Variants of a minibinder against a phage protein

The binder covered a surface of the target, a phage protein, made of both helices and loops. This surface presented aromatic side chains among arginines and acidic residues, and the 94-residue minibinder lay against it with its first two helices and the loop between them.

Target sequence: MTLDQIIKWAINPALALLPPGMDTPAARVMLLSIGLQESRFEHRRQLVGRPPRPVGPAKSFWQGEEGGGMVRGVRLHAATRSLAAELYRARGVAPSDAAIWEAIEFDDVLAAGLARLLLWSDPQRLPAVGDEDGSWALYLRTWRPGAYTRGTPGERNALRAKWASNYGAAMREVIHAGTD

Starting binder sequence: MSEEEKKKILLKRESAIRALLYEILELFGEQRPGDPKGAIKVYKSMRKFMKAIEEADYETFKAVARKEFEELEKLLPKNLAEKLKKELEEILKM

Predicted structure:
């Protein structure tokens, strides 16, 4: 899906289900950047093996695992649990890790909303638009991507370079949408 | 046909059906923006569809897939239901 489609079909309706203060350009840039980094908005189930097959434990464009931050984390976290419960209710999903994890594969609105709540659970303010390094640090703290944490120095550098490209694309899309 | 060969066919069909359901979901979103009740029912039906075929064995797979298509068809616009049916039947021939 294109970034414009992701904004219209997933981010706009997800942020409309959350408090208005959670809808900011910085939040939108983060959601687009993370989705590009995690799935390129091309698949909703983690690809595993050779050939790649959609059978891994991560689901959605934001690659949430059943025991991970988007699912179990925001369900239990003091700052997010009440908002997450309202989100589950609005999307017709039982408030269990299994039901939420199964739902985010097909419900992009729920997935985007949970991704936004995961960012909200971090104690620091969202990095300002243009703070690419601060945004990278937030992504690492909240998603804890295994490819980075277990990566070689070269693999880590490649992932950071990929973030620069994805962050740039996300910023351009949010700025473009803001001028319409 | 060996059990290994049957399993390979099932995994190929499952992957293709998953990709097809994603395509239908995206087309549905384009045609019906802001229909949250209809969208939720479609999401639930697609989730049920995938779970049912992942649990089916080789001998029952086609019957299970067709049963789940019939439920999903009720929730989709006619053109998307026709596209899903046509492409699903091609996948089942694998």
């Amino acid at each position: 899906m294109t970034l414009d489609q992701i904004i219209k079909w997933a981010i706009n309706p997800a942020l409309a289900l959350l408090p208005p203060g959670m809808d900011t350009p910085a939040a939108r840039v983060m959601l687009l950047s993370i989705g590009l980094q995690e799935s390129r908005f091309e698949h909703r189930r983690q690809l595993v093996g050779r050939p790649p097959r959609p059978v891994g434990p991560a689901k959605s464009f934001w690659q949430g695992e059943e025991g991970g931050g988007m699912v179990r984390g925001v369900r239990l976290h003091a700052a997010t649990r009440s908002l997450a419960a309202e989100l589950y209710r609005a999307r017709g999903v039982a408030p269990s890790d299994a039901a939420i994890w199964e739902a985010i594969e097909f419900d992009d609105v729920l997935a985007a909303g949970l991704a936004r709540l995961l960012l909200w659970s971090d104690p620091q303010r969202l990095p300002a638009v243009g703070d690419e390094d601060g945004s990278w640090a937030l992504y690492l703290r909240t998603w804890r991507p295994g490819a980075y944490t277990r990566g070689t120095p070269g693999e880590r550098n490649a992932l950071r370079a990929k973030w620069a490209s994805n962050y740039g694309a996300a910023m351009r899309e949010v700025i473009h949408a803001g001028t319409d | 046909m060996s059990e290994e060969e049957k399993k390979k066919i099932l995994l190929k069909r499952e992957s293709a059906i998953r990709a097809l359901l994603y395509e239908i979901l995206e087309l549905f979103g384009e045609q019906r923006p802001g229909d949250p009740k209809g969208a939720i029912k479609v999401y639930k039906s697609m989730r049920k569809f995938m779970k049912a075929i992942e649990e089916a064995d080789y001998e029952t797979f086609k019957a299970v897939a067709r049963k789940e298509f019939e439920e999903l068809e009720k929730l989709l616009p006619k053109n998307l239901a026709e596209k899903l049916k046509k492409e699903l039947e091609e996948i089942l021939k694998m």

All structures and outcomes reflected how a computational model saw the interface, and none came from a laboratory measurement. Each variant was built on and compared with the parent sequence, meaning the best design up to that point.

1. Changing arginine 47 to phenylalanine was predicted to leave a far weaker binder. In the parent sequence, Arg47 on helix 2 lay against the target's Glu102 and Ala103, whereas the variant could not be placed on the target with confidence. A flexible, positive side chain probably suited this acidic neighbourhood better than a rigid, uncharged ring. Arg47 was retained.

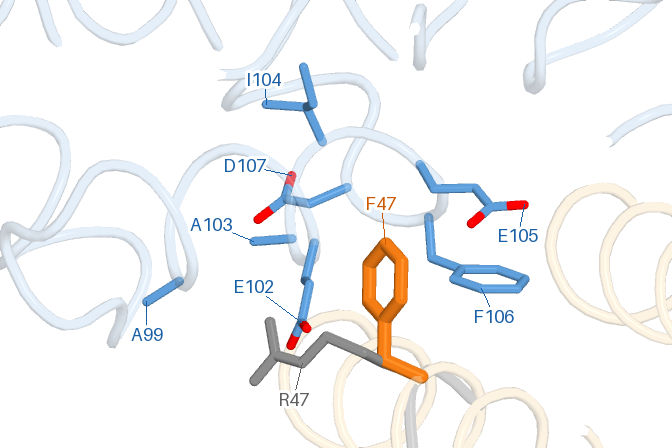
Arginine 47 to phenylalanine, overlaid on the parent's pose, with the old side chain gray, the new one orange and target residues including Glu102, Ala103 and Phe106 blue. Dashes in these pictures mark polar contacts in a single prediction; a bond that most other predictions lack is treated as absent in the text.

2. In the variant with leucine 11 to glutamate and glutamate 30 to proline, predicted recognition of the target was better. Both positions lay on helix 1. Leu11 had only grazed the target's Arg53, while Glu11 rested against it and formed a salt bridge. Pro30 exchanged a hydrogen bond to target Gln5 for contact with target Trp9, whose flat ring is a common partner for proline. The binder's Glu26 lost its salt bridge to target Arg44. Either replacement could have supplied the gain, and both entered the parent sequence.

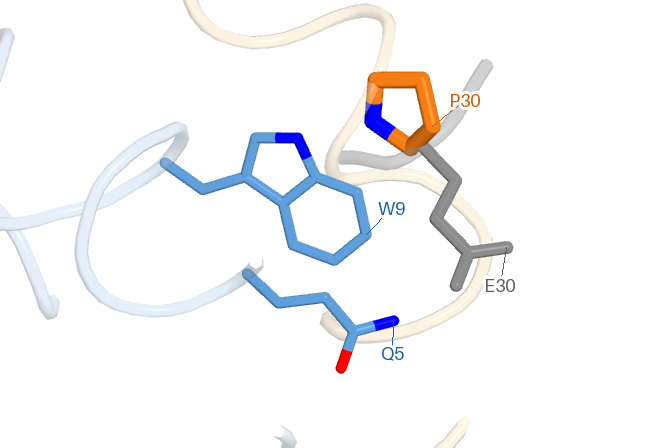
Glutamate 30 to proline, with target residues Gln5 and Trp9.

3. For tyrosine 22 to aspartate with proline 30 to glutamate, the prediction was sharply reduced binding. Tyr22, on helix 1, had lain against the target's Arg44, Glu105 and Phe106, hydrogen bonding to Glu105 and the backbone of Arg45. The short aspartate offered only a salt bridge to Arg44. Glu30 returned from target Trp9 to Gln5, and the binder's Arg47 lost contact with target Phe106. The new charge pair apparently could not make up for the lost packing and hydrogen bonds, and the parent sequence stood.

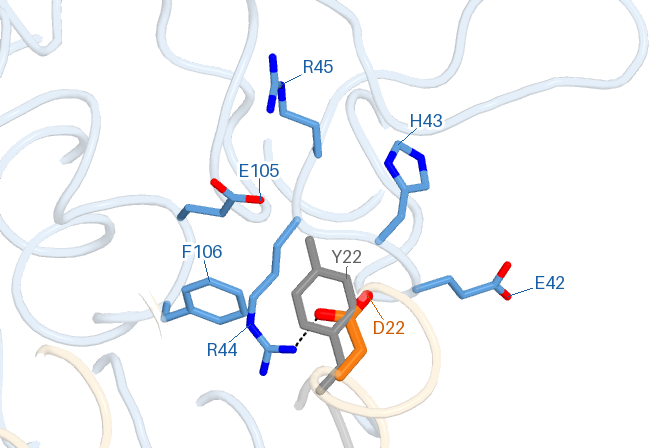
Tyrosine 22 to aspartate, with target residues including Arg44, Arg45, Glu105 and Phe106.

4. Methionine 46 to isoleucine gave a predicted loss of affinity. Either side chain at this helix 2 position touched the target's Phe106. Nearby, however, the binder's Lys44 lost its hydrogen bond to the backbone of target Gly92, and its Arg47 came away from target Glu102. Isoleucine branches close to the backbone and is less adaptable than methionine, so it may have shifted how the helix sat. Met46 was kept.

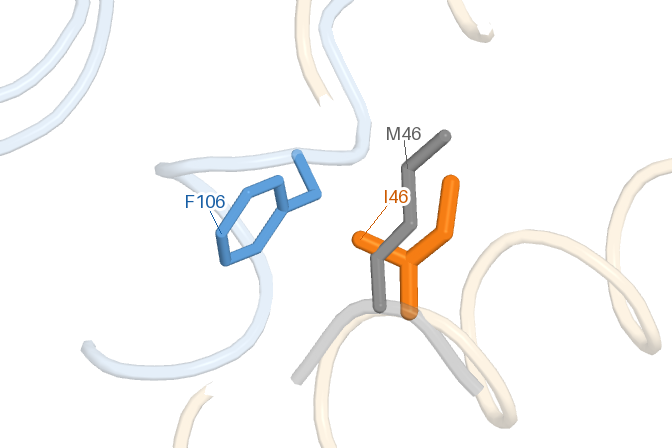
Methionine 46 to isoleucine, beside target Phe106.

5. Here leucine 25 to glycine lowered modelled binding. Leu25 had reached from helix 1 to the target's Arg44 and Phe106, while glycine made no lasting contact. The binder's Glu26 regained its salt bridge to Arg44, but this did not compensate. Glycine probably left part of the Phe106 ring uncovered and may also have loosened the helix. The replacement was dropped.

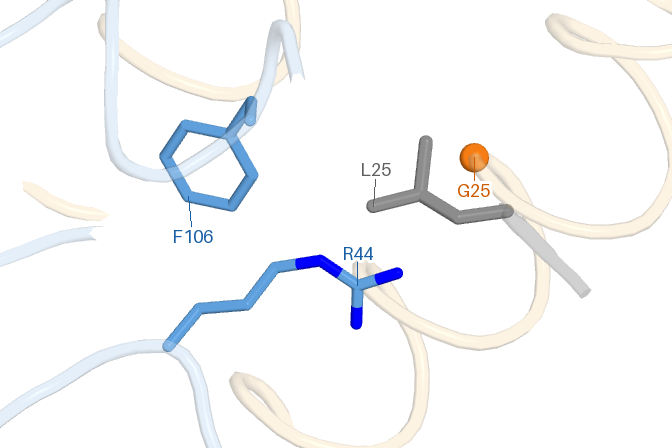
Leucine 25 to glycine, with target residues Arg44 and Phe106.

6. Changing tyrosine 22 to aspartate and glycine 29 to asparagine was expected to leave a weaker binder. Asp22 again reduced the tyrosine's broad contacts to a salt bridge with target Arg44. Near the end of helix 1, Asn29 settled against target Trp9, which glycine had scarcely reached. The binder's Gln31 and Arg32 picked up target Val109 and Trp9 respectively, while its Glu26 left target Met1. The loss was smaller than in variant 3, but the shared Asp22 was the likely liability in both, although it was never tested alone. Neither replacement was kept.

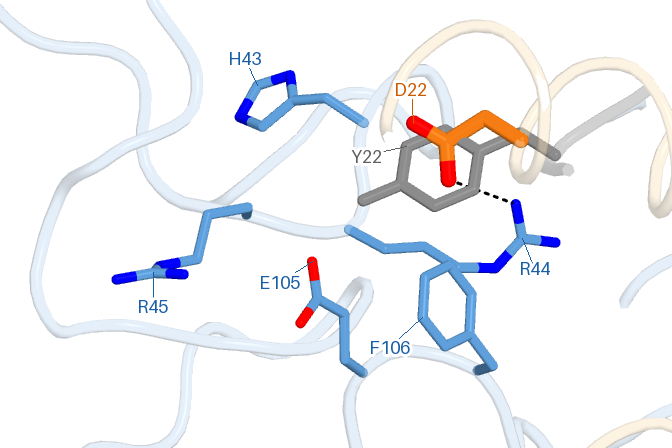
Tyrosine 22 to aspartate, among target residues His43, Arg44, Arg45, Glu105 and Phe106.

7. In the proline 30 to leucine variant, computed recognition of the target was poorer. Leucine lay against the target's Trp9 as proline had, so the contacts did not explain the difference. Proline's constrained backbone may have helped to shape the end of helix 1, and it stayed in the parent sequence.

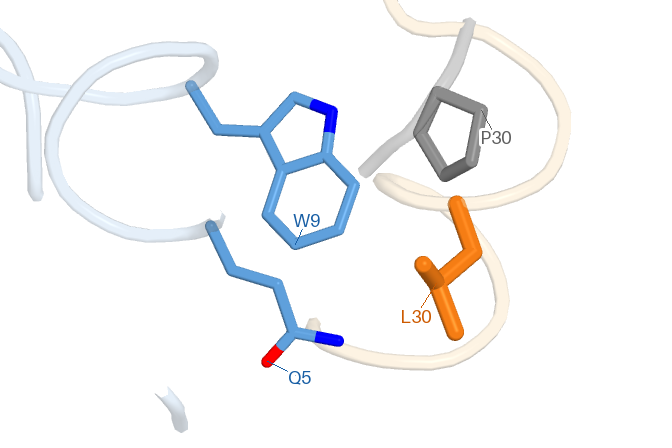
Proline 30 to leucine, with target residues Gln5 and Trp9.

8. For proline 36 to glutamine with tyrosine 43 to glutamine, the prediction was enhanced binding. On helix 2, Pro36 had made no stable contact, whereas the longer, polar Gln36 hydrogen bonded to the target's Arg91. Gln43 lay against target Phe106 and Asp107 as the tyrosine had, and the salt bridge between binder Glu26 and target Arg44 returned. The added polar contacts and a slimmer side chain at position 43 could each have helped, but this variant did not separate them. Both replacements were carried forward.

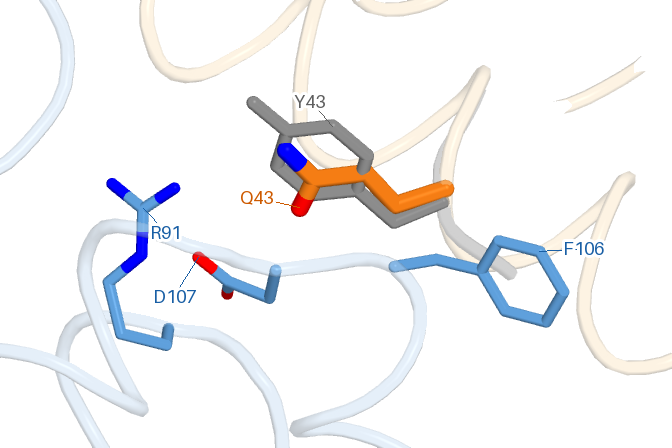
Tyrosine 43 to glutamine, with target residues Arg91, Phe106 and Asp107.

9. Glycine 29 to lysine with proline 30 to glutamate gave essentially no change in predicted affinity. In the current parent sequence, the backbone of Gly29 hydrogen bonded to the target's Trp9. Lys29 instead leaned on that ring and formed a salt bridge with target Asp108, but also brought its positive charge close to target Arg44. Glu30 maintained contact with Trp9. The binder's Gln43 gained contact with target Ala103 and a hydrogen bond to the Arg91 backbone, while its Lys44 lost the bond to target Gly92. Gains and losses may have cancelled, and the parent sequence was unchanged.

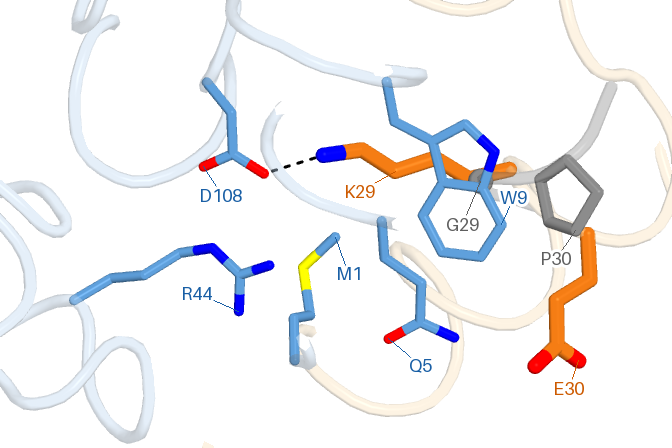
Glycine 29 to lysine and proline 30 to glutamate, with target residues including Trp9, Arg44 and Asp108.

10. Here glutamate 26 to phenylalanine and isoleucine 40 to glutamate greatly lowered predicted binding. Glu26 on helix 1 had touched the target's Met1 and paired with its Arg44, and Ile40 on helix 2 had rested on target Arg91. The variant had no reliable modelled placement, so its contacts could not be assessed. Removing a charge pair on one helix and a nonpolar contact on the other plausibly unsettled the interface. Neither replacement was adopted.

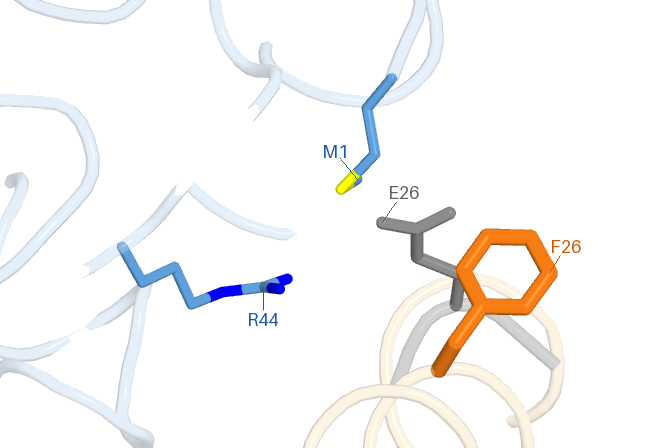
Glutamate 26 to phenylalanine, with target residues Met1 and Arg44.

11. Changing proline 33 to aspartate and isoleucine 40 to phenylalanine was predicted to leave a weaker binder. Pro33, in the binder's loop, had lain on the target's Trp9, and aspartate did not hold that contact. Phe40 still met target Arg91, but the binder's Lys44 lost both its packing and its hydrogen bond at target Gly92, although its Gln43 gained a bond to the backbone of target Phe106. Reduced cover of Trp9, extra bulk at position 40, or both could have been responsible. The parent sequence was retained.

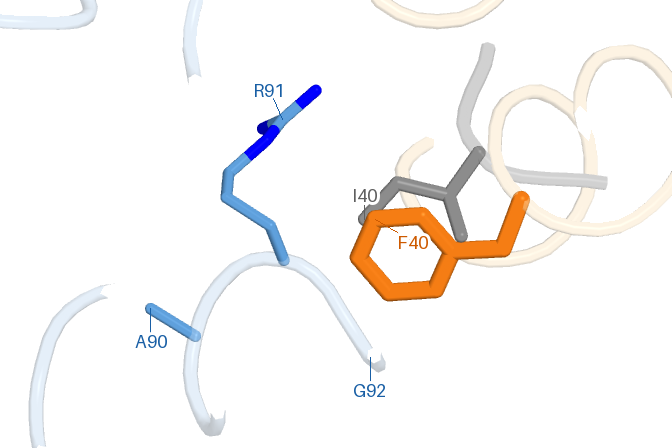
Isoleucine 40 to phenylalanine, with target residues Ala90, Arg91 and Gly92.

12. In the variant with glutamate 26 to tryptophan and glycine 29 to valine, modelled recognition was far poorer. Trp26 still touched the target's Met1 but could not form the salt bridge to its Arg44. Val29 sat against target Trp9 in place of the backbone hydrogen bond. Further along helix 1, Glu11 lost its salt bridge to target Arg53, and Tyr22 its hydrogen bond to the backbone of target Arg45. These distant losses suggested that the larger side chains had disturbed the seating of the whole helix. Both were discarded.

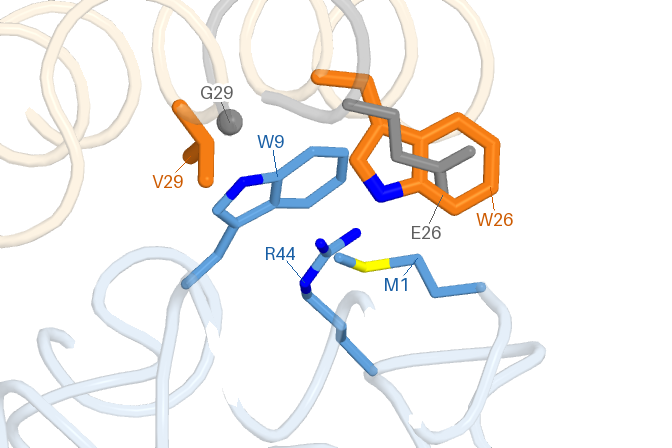
Glutamate 26 to tryptophan and glycine 29 to valine, with target residues Met1, Trp9 and Arg44.

13. For leucine 25 to phenylalanine with glutamine 43 to lysine, the prediction was severely reduced binding. Leu25 and Gln43 had approached the target's Phe106 from different helices, also touching its Arg44 and Asp107 respectively. No dependable arrangement of the complex emerged for the variant. Crowding by the larger ring or a poorly accommodated positive charge were possible causes, but there were no contacts to confirm either. The parent sequence stood.

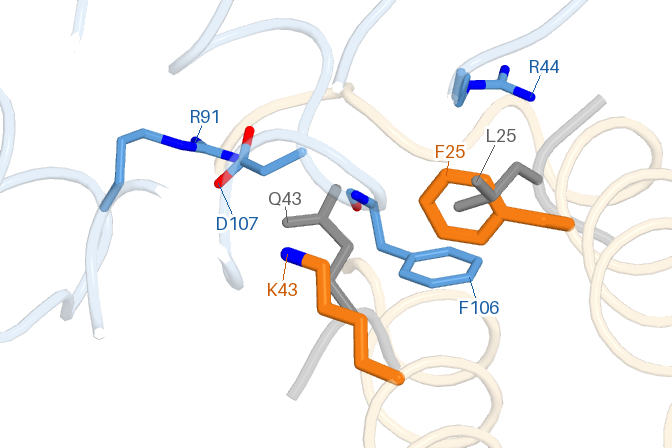
Glutamine 43 to lysine and leucine 25 to phenylalanine, with target residues Arg44, Arg91, Phe106 and Asp107.

14. Arginine 18 to phenylalanine with glutamine 43 to tryptophan gave a large predicted loss of affinity. Arg18 on helix 1 had lain along the target's Arg45, despite their like charges, and against its Pro54. It had also formed a hydrogen bond to the Pro54 backbone and a salt bridge with target Glu105. The variant's position on the target was uncertain. A phenylalanine side chain could supply neither polar interaction, and tryptophan may have been too large beside target Phe106 and Asp107. Neither replacement was carried forward.

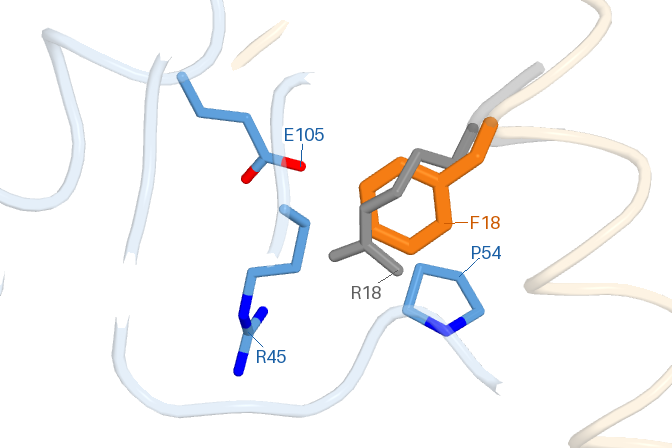
Arginine 18 to phenylalanine, overlaid on the parent's pose, with target residues Arg45, Pro54 and Glu105.

15. Here glycine 29 to tyrosine raised predicted binding. In place of glycine's backbone hydrogen bond to the target's Trp9, Tyr29 lay against target Met1 and Trp9 and hydrogen bonded to Asp108. The binder's Glu11 and Glu26 gained packing against target Arg53 and Arg44 respectively, and its Gln43 bonded to the backbone of target Phe106. In exchange, binder Arg18 lost its hydrogen bond to target Pro54, Leu25 its contact with target Arg44, and Lys44 its packing against target Gly92. Tyrosine probably suited the site by offering a ring to the nonpolar groups and a hydroxyl to the acid, without placing a positive charge near Arg44 as lysine had. It joined the parent sequence.

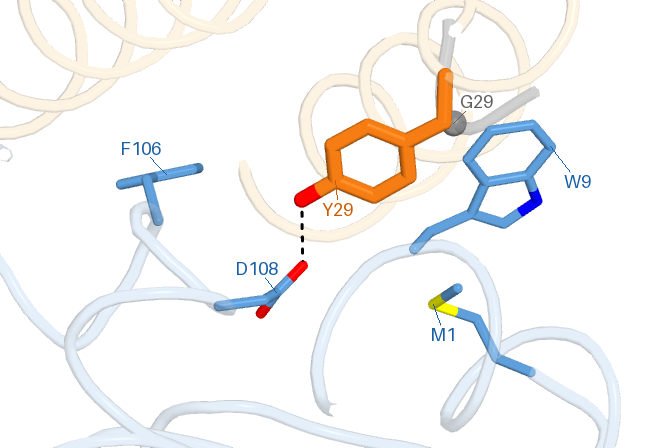
Glycine 29 to tyrosine, with target residues Met1, Trp9, Phe106 and Asp108.

16. Changing glutamine 43 to tyrosine was expected to leave a weaker binder. Tyrosine, the starting residue at this position, still touched the target's Phe106 and Asp107 but lacked glutamine's hydrogen bond to the Phe106 backbone. A flexible amide apparently fitted here better than a ring, which suggested that Gln43 had contributed to the gain in variant 8. Gln43 was kept.

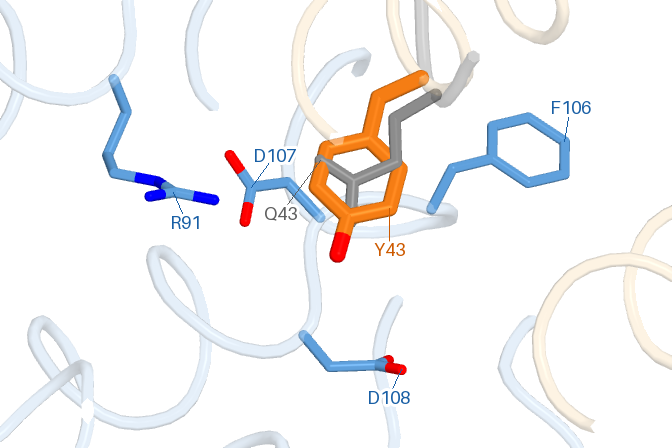
Glutamine 43 to tyrosine, with target residues Arg91, Phe106, Asp107 and Asp108.

The best design overall was variant 15, which differed from the start by Glu11, Tyr29, Pro30, Gln36 and Gln43. It was predicted to bind far better than the starting design, and its interface was modelled with confidence.

Final binder sequence: MSEEEKKKILEKRESAIRALLYEILELFYPQRPGDQKGAIKVQKSMRKFMKAIEEADYETFKAVARKEFEELEKLLPKNLAEKLKKELEEILKM

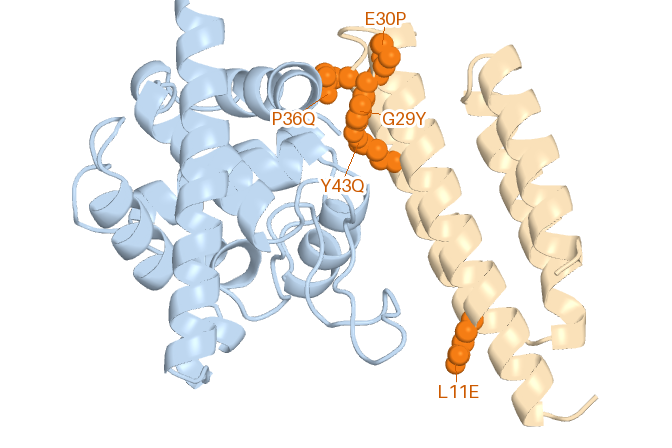
The whole final complex, with the target pale blue, the binder pale orange and the side chains that differ from the start as orange spheres.

Taken together, the predictions favored a binder that covered the target's aromatic residues and paired with the charges around them. Target Phe106 was met by the binder's largely nonpolar Leu21, Tyr22, Leu25, Met46 and Met50, with a neutral amide at position 43 reaching its backbone. Target Trp9 was best served by tyrosine at binder position 29 and proline at 30, and probably by proline at 33. Around these patches, the favored design placed acids at positions 11 and 26 opposite target Arg53 and Arg44, arginines at 18 and 47 beside target Glu105 and Glu102, and Gln36 and Ile40 at target Arg91. Single replacements supported the choices at 25, 29, 30, 43, 46 and 47, while the others rested on paired replacements or on contacts alone. The predictions disfavored glycine at 25, leucine at 30, tyrosine at 43, isoleucine at 46 and, in both pairings tried, aspartate at 22. Every variant that put an aromatic ring in place of the binder's charged Arg18, Glu26 or Arg47 was predicted to bind far more weakly.